Mutating a nanobody against a Bacteroidales acyl-CoA thioesterase

The starting design is a nanobody that sits mainly against the strands of an acyl-CoA thioesterase from Bacteroidales, shown here as what may be one domain. All structures and outcomes below are a model's predictions, plausible but untested by experiment.

Target: MEEIVFHHTLPIQLRFNDVDKFGHVNNTVYFSFYDLGKTEYFASVCPGVDWEKIGIVVVHIEADFVKQIFASDHIAVQTAVSKIGTKSFHLIQRVIDTETNEVKCICKSVMG

Starting nanobody: QVKLEESGGGLVQAGGSLRLSCAASGSTSNIFSMGWFRQAPGKEREFVADISMRGGNTYYADSVKGRFTIYRDNYKNTVYLQMNSLKPEDTAVYYCNAEDVYRGIIYWGQGTQVTVSS

Modelled complex:
Amino acid sequence: MEEIVFHHTLPIQLRFNDVDKFGHVNNTVYFSFYDLGKTEYFASVCPGVDWEKIGIVVVHIEADFVKQIFASDHIAVQTAVSKIGTKSFHLIQRVIDTETNEVKCICKSVMG
Amino acid sequence: QVKLEESGGGLVQAGGSLRLSCAASGSTSNIFSMGWFRQAPGKEREFVADISMRGGNTYYADSVKGRFTIYRDNYKNTVYLQMNSLKPEDTAVYYCNAEDVYRGIIYWGQGTQVTVSS
């Protein structure tokens, strides 16, 4: 077996508008965490590249909501490349609790 | 722990077909996707095909699109790679993998040899 090395970890600062009136993060906000993780990952591995001009987009995304995220949680999004094709690549991401290492959600994206 | 066992490799003439199988056993509930990579002598391991265990979505390397089909058994932890219109360039050891994103682990099989003669 091989351990996935998440070379990129981005701490997420939760905001008042990220949390619904029931005290937990809305499911749609999770996708903003994934997008922030992707953007920062691309900036770190390809500094100076104008990604707007390259035109790489998400063509498919799948996610599992494992545990709820509460406003008091300290979270980060981890990103790794899992597969590289000729015209596409796959990203895998997790949102973790930085204090417990509990996985809150997982995501797989196909970029093209 | 997850254990992957490949089968179905062999020698085939160009234009022929083979079907590879990969059976997963053990703690398989967290497997997010399964797929195939291949490695020819003197080359790096390259992606061939992938299938999502959630929605059954499939992805292929450009070099095999239209010739190879990945699919899974709905009630078994087994993934298949149907390889049609085989070319000598498809000669490689084919590896099954399984991704457990929750645990952050990739499992690999030991590989099965596919040899395509001219």

Numbering runs sequentially along each chain rather than following an antibody scheme. In CDR1, F32 rests on target E62, D64, I106 and K108. CDR2 reaches target H60, E62 and D64 and pairs D50 with target K83 and K108, while framework F37 and F47 also lie against that K83. CDR3 contacts target V66, I92, R94 and V103, and its backbone hydrogen-bonds to the target's N-terminal strand. Each round mutates the parent sequence, the best design so far, and is compared with it.

Q: In round 1, what follows from S to V at position 52 and Y to F at position 107?

A: Predicted affinity falls, and the model cannot place the variant reliably. In the parent, S52 hydrogen-bonds to target E62 and Y107 rests on target M1. Both mutations remove a hydroxyl, but only the serine's has an identified partner, making it the likelier loss.

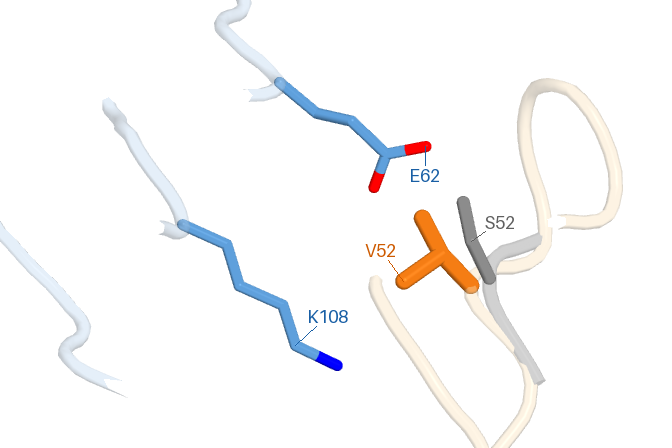
S to V at position 52 on the parent's pose near target E62 and K108, with the old side chain gray, the new orange and target residues blue. Only one of the repeated predictions is pictured each time, with dashes for its possible hydrogen bonds; the text goes by what most predictions agree on, which may be fewer bonds.

Q: Round 2 brings D to Q at position 50 and Y to F at position 102. How does it fare?

A: It comes out far behind in the prediction, with no dependable pose. D50 forms salt bridges with target K83 and K108, which neutral glutamine cannot do. Phenylalanine could plausibly preserve Y102's packing on target V66 and V103, so suspicion falls on the lost charge.

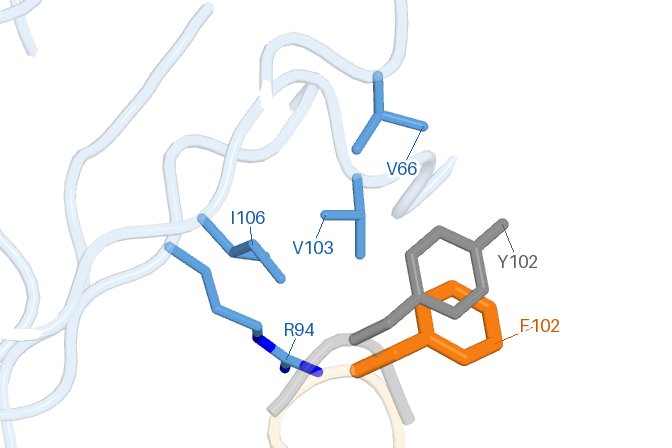
Y to F at position 102 on the parent's pose, with target V66, R94, V103 and I106.

Q: What about round 3, with Y to V at position 102, R to N at position 103 and G to I at position 104?

A: Predicted affinity is much lower, and the placement is uncertain. Valine lacks Y102's reach toward target V66 and V103, while R103 only grazes target R94. G104 pairs its backbone with target I4, and a branched side chain may disturb that geometry.

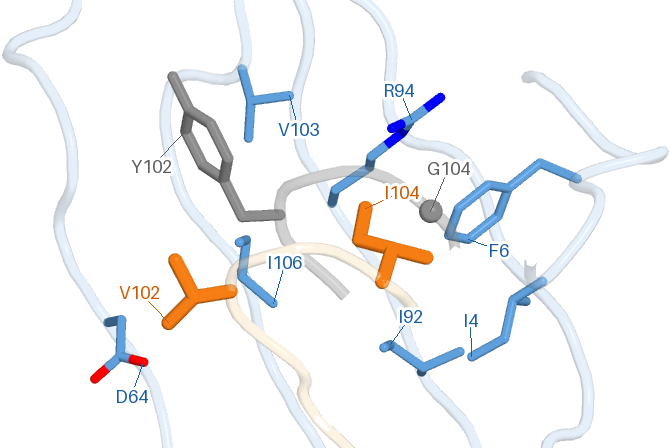
Y to V at position 102 and G to I at position 104, near target I4, R94 and V103.

Q: Round 4 combines D to Y at position 50, N to Q at position 57 and D to F at position 100. What happens?

A: Predicted affinity falls sharply, leaving no trustworthy pose. Tyrosine puts a bulky neutral ring where D50 meets the target's lysines, and the longer glutamine may misalign N57's hydrogen bonds to target H60 and E62. D100 has little contact to lose, merely brushing target I4.

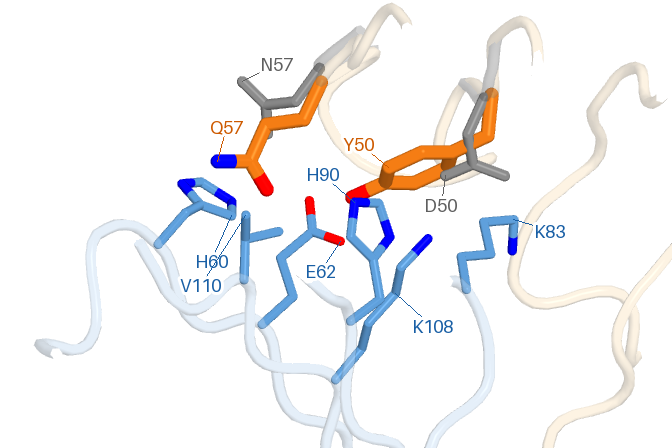
D to Y at position 50 and N to Q at position 57 on the parent's pose, near target H60, E62, K83 and K108.

Q: How does round 5 do with D to S at position 50 and R to N at position 103?

A: The pair is predicted to diminish binding, and the pose is again unresolved. Serine is small and polar but cannot replace D50's salt bridges to target K83 and K108. Since R103 is peripheral, the missing carboxylate seems the better explanation.

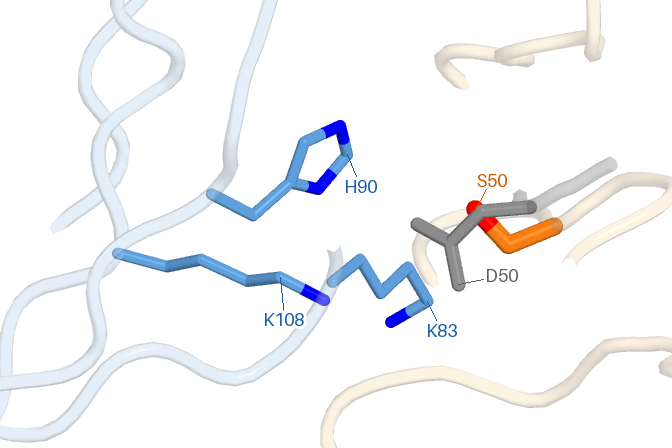
D to S at position 50, with target K83, H90 and K108.

Q: Round 6 makes G to Y at position 55, Y to S at position 59 and G to Y at position 104. Where does it land?

A: Far behind in the prediction, without a reliable placement. Serine gives up the ring that Y59 lays on target H60, H90 and V110. Tyrosines also replace G55, at the fringe of target E62, and G104, beside target I4. Either lost packing or added bulk could be responsible.

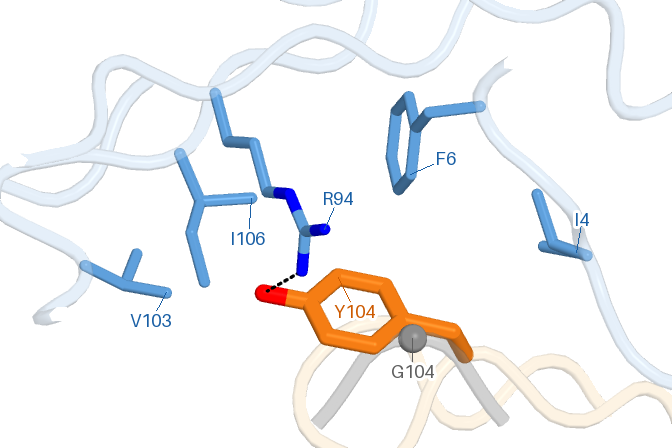
G to Y at position 104, with target I4, F6, R94, V103 and I106.

Q: What comes of round 7, with S to D at position 33, R to K at position 54 and V to I at position 101?

A: Predicted affinity rises, and this becomes the parent sequence. Where S33 hydrogen-bonded to target K108, D33 forms salt bridges with both K83 and K108. K54 keeps the salt bridge to target D64, and I101 still packs against target I92, R94 and I106. G55 gains a backbone hydrogen bond to target E62, while D50 loses its packing on target H90. The added charge is the most evident explanation, though it is not tested alone.

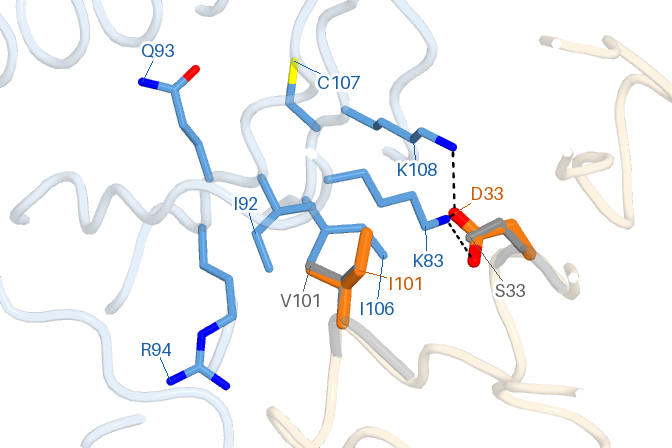
S to D at position 33 and V to I at position 101, near target K83, I92, R94, I106 and K108.

Q: In round 8, what is the effect of D to L at position 50 and N to S at position 57?

A: Predicted affinity is lower. L50 still lies against target K83, but the salt bridges are gone, and the shorter S57 loses N57's hydrogen bond to target E62. Binder D33 also loses its bridge to target K83. Binder E99 picks up one to target K108, apparently too little compensation.

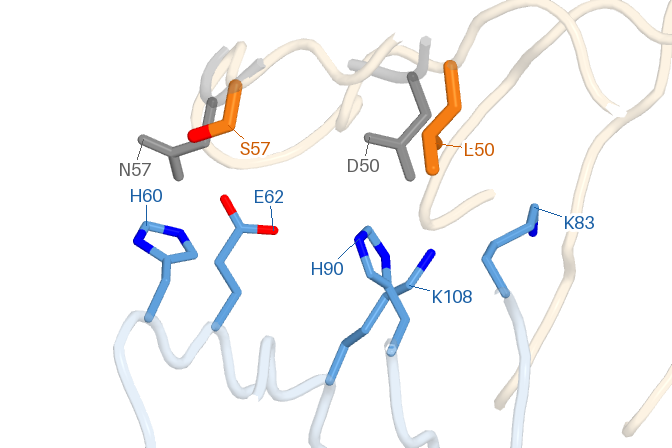
D to L at position 50 and N to S at position 57, with target H60, E62, K83, H90 and K108.

Q: Round 9 has F to T at position 32, G to D at position 55 and Y to V at position 59. What results?

A: Predicted affinity falls steeply, and no convincing pose emerges. Threonine is probably too small to cover F32's patch around target I106 and K108. Aspartate at 55 may be repelled by target E62, and valine cannot make Y59's hydrogen bond to target H60.

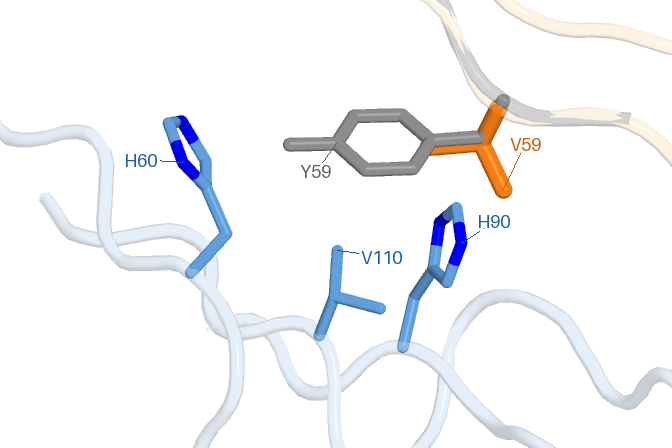
Y to V at position 59 on the parent's pose, with target H60, H90 and V110.

Q: What does round 10 give, with S to T at position 52 and Y to N at position 59?

A: It comes out ahead in the prediction and is carried forward. T52 retains the hydrogen bond to target E62 and adds packing against it. Threonine has the branching of round 1's valine but keeps a hydroxyl, which may be the difference. N59 touches target H90 but gives up H60 and V110, and binder N57 loses its hydrogen bond to target E62. The contacts thus explain the gain only partly, but the ring at 59 is dispensable here.

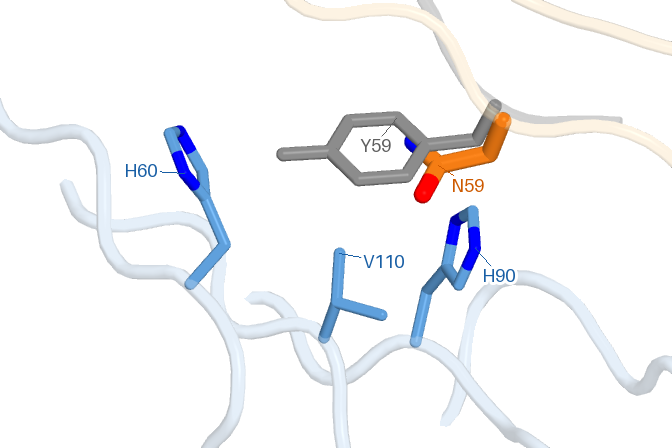
Y to N at position 59, with target H60, H90 and V110.

Q: Round 11 pairs F to M at position 32 with I to N at position 106. How does it compare?

A: Predicted affinity is far lower. F32 spans target E62, I106 and K108, whereas M32 reaches only K108. The binder's N106 keeps the backbone bond to target E2 and the packing on target I4. Binder Y102 trades target V103 for D64 and I106. The pattern suggests that a flexible chain substitutes poorly for the flat ring at 32.

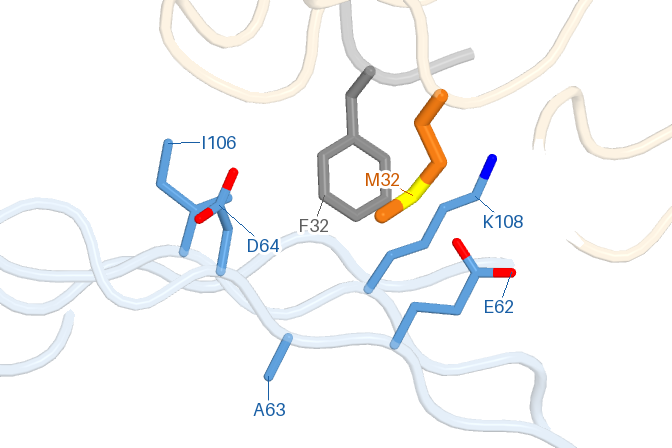
F to M at position 32, with target E62, A63, D64, I106 and K108.

Q: And round 12, with N to Y at position 97 and D to T at position 100?

A: These are predicted to diminish binding greatly, and the model settles on no firm pose. N97 only skims target K83, as D100 does target I4, so the contacts do not explain the loss. Crowding by tyrosine or a change in CDR3's shape is possible.

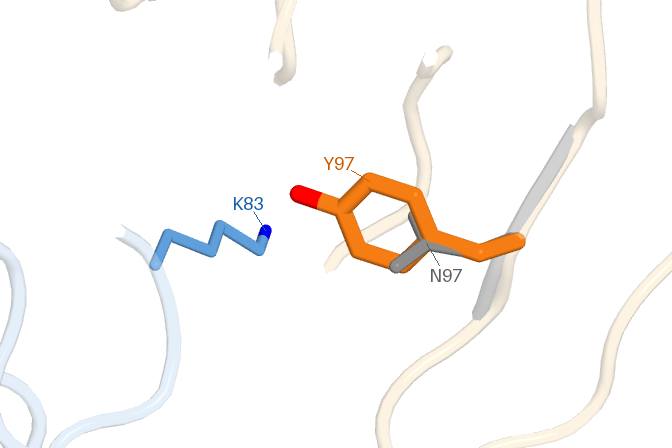
N to Y at position 97 on the parent's pose, beside target K83.

Q: Round 13 introduces G to R at position 55 and I to F at position 106. What is the outcome?

A: Predicted affinity is about the same, so the parent sequence stays. R55 keeps the backbone bond to target E62 and adds packing there. F106 retains target E2 and I4 and also reaches K83. Meanwhile, binder D50 loses its packing on target K83, and binder D62 leaves target T86 and K87. Gains and losses may simply cancel.

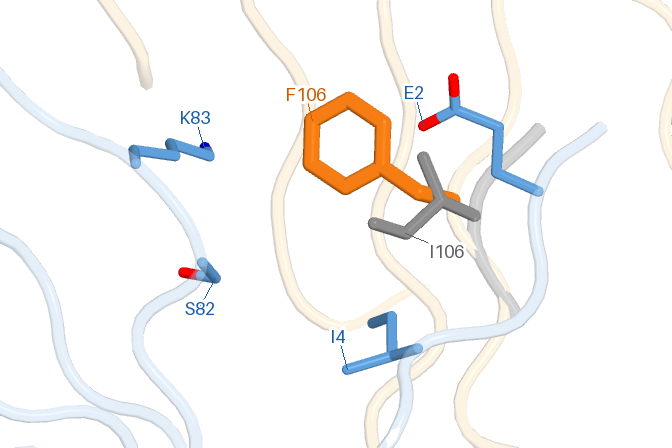
I to F at position 106, with target E2, I4, S82 and K83.

Q: What happens in round 14, with D to N at position 33, N to Y at position 59 and E to Q at position 99?

A: Predicted affinity falls a long way, with no secure pose. D33 bridges to target K83 and K108, and E99 to K83; the amides keep their shapes but remove their charges. Position 59, beside target H90, returns to a residue tolerated earlier, so neutralization is the likelier cause.

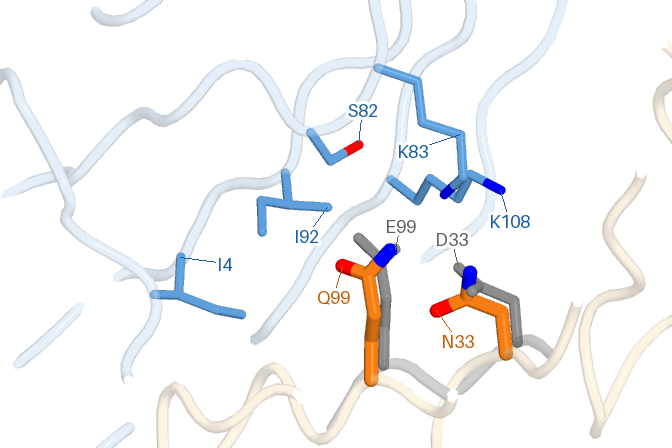
D to N at position 33 and E to Q at position 99, near target S82, K83 and K108.

Q: Round 15 takes D to N at position 33 together with G to V at position 104. How does that go?

A: The variant comes out well behind in the prediction and cannot be placed with confidence. Even with E99 intact, asparagine forfeits D33's salt bridges. Valine may also strain G104's backbone pairing with target I4, so the blame cannot be divided.

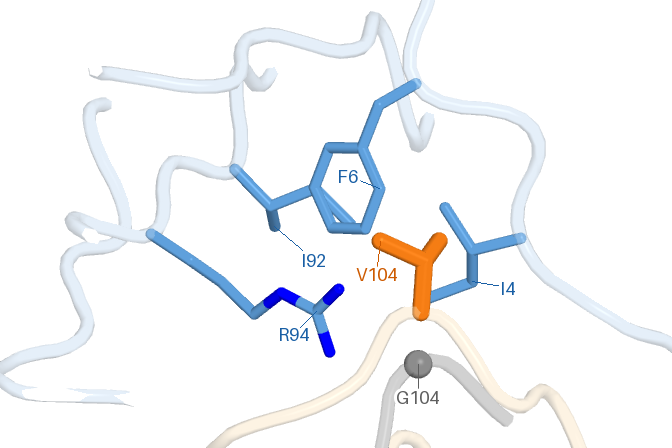
G to V at position 104 on the parent's pose, with target I4, F6, I92 and R94.

Q: In round 16, what of N to S at position 57, E to R at position 99 and Y to R at position 102?

A: Predicted affinity is much lower, and the pose is in doubt. Serine shortens the side chain that rests on target H60. R99 puts positive charge where E99 paired with target K83, and R102 replaces a ring on target V66 and V103 with a cation near R94. Repulsion is a reasonable inference.

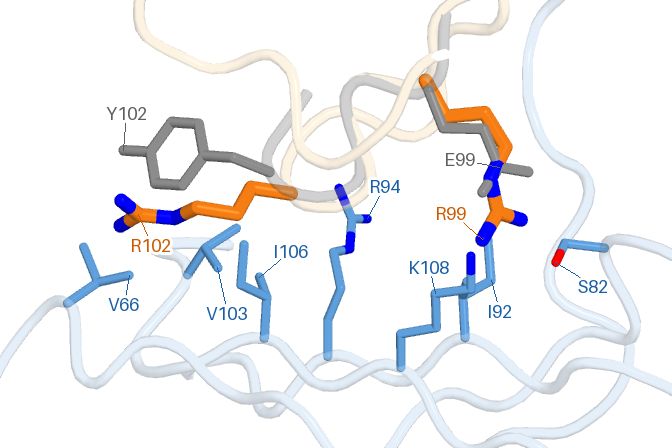
E to R at position 99 and Y to R at position 102 on the parent's pose, near target V66, R94, V103 and K108.

Q: Round 17 makes D to L at position 33 and D to N at position 100. What follows?

A: Predicted affinity falls heavily, again without a credible pose. Leucine offers no charge to target K83 and K108, which probably costs more than altering D100 at the margin of target I4. Still, every variant changing D100 has lost ground, so it may help shape the loop.

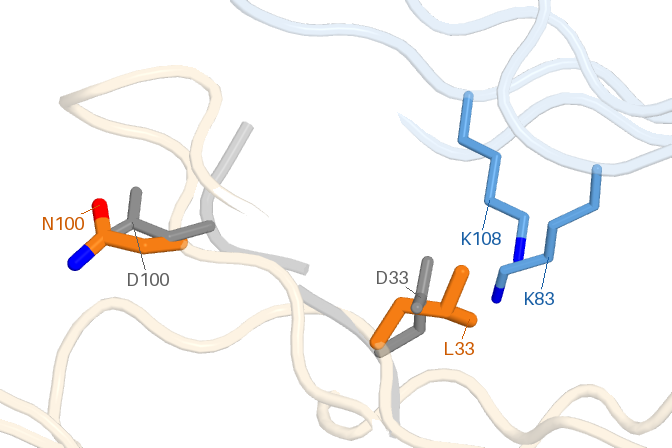
D to L at position 33 and D to N at position 100 on the parent's pose, with target K83 and K108.

Q: How does round 18 fare, with E to I at position 99 and I to G at position 106?

A: The pair is predicted to boost binding and is kept. I99 gives up the salt bridge to target K83 and only lightly touches K83 and I92, so that charge is not essential. G106 loses the packing on target I4, and its backbone now pairs with target E3 instead of E2. The strand pairing shifts register, with binder G104 meeting target V5 and binder W108 meeting target M1. Glycine's flexibility may permit this, though neither mutation is isolated.

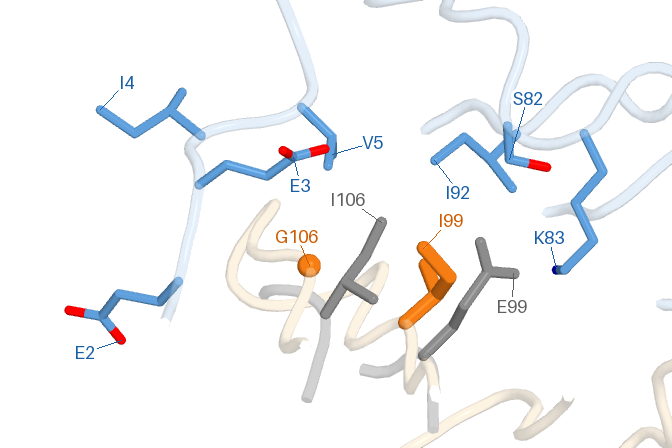
E to I at position 99 and I to G at position 106, near target E2, E3, I4, V5 and K83.

The best design overall carries the mutations of rounds 7, 10 and 18. Its predicted affinity is far higher than the start's, and its interface is modelled with confidence.

Final nanobody: QVKLEESGGGLVQAGGSLRLSCAASGSTSNIFDMGWFRQAPGKEREFVADITMKGGNTNYADSVKGRFTIYRDNYKNTVYLQMNSLKPEDTAVYYCNAIDIYRGIGYWGQGTQVTVSS

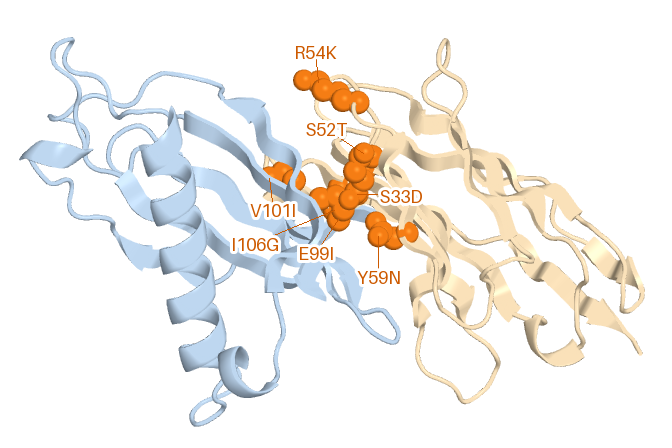
The whole final complex, with the target pale blue, the binder pale orange and side chains that differ from the start as orange spheres.

What does this target want from a binder? With the caution that mutations always came in groups, the predictions favor aspartates at binder positions 33 and 50, facing target K83 and K108. They favor an aromatic ring at 32, threonine at 52 against target E62, and a positive residue at 54 for target D64. In CDR3, they favor isoleucine at 101 on target F6, I92 and I106, tyrosine at 102 on target V66 and V103, and glycines at 104 and 106, whose backbones pair with the target's N-terminal strand. Asparagine at 59 and isoleucine at 99 fit despite making fewer contacts than the residues they replace. The predictions argue against neutralizing 33 or 50, removing the ring at 32, adding bulk at 104, or placing positive charge beside the target's lysines and R94.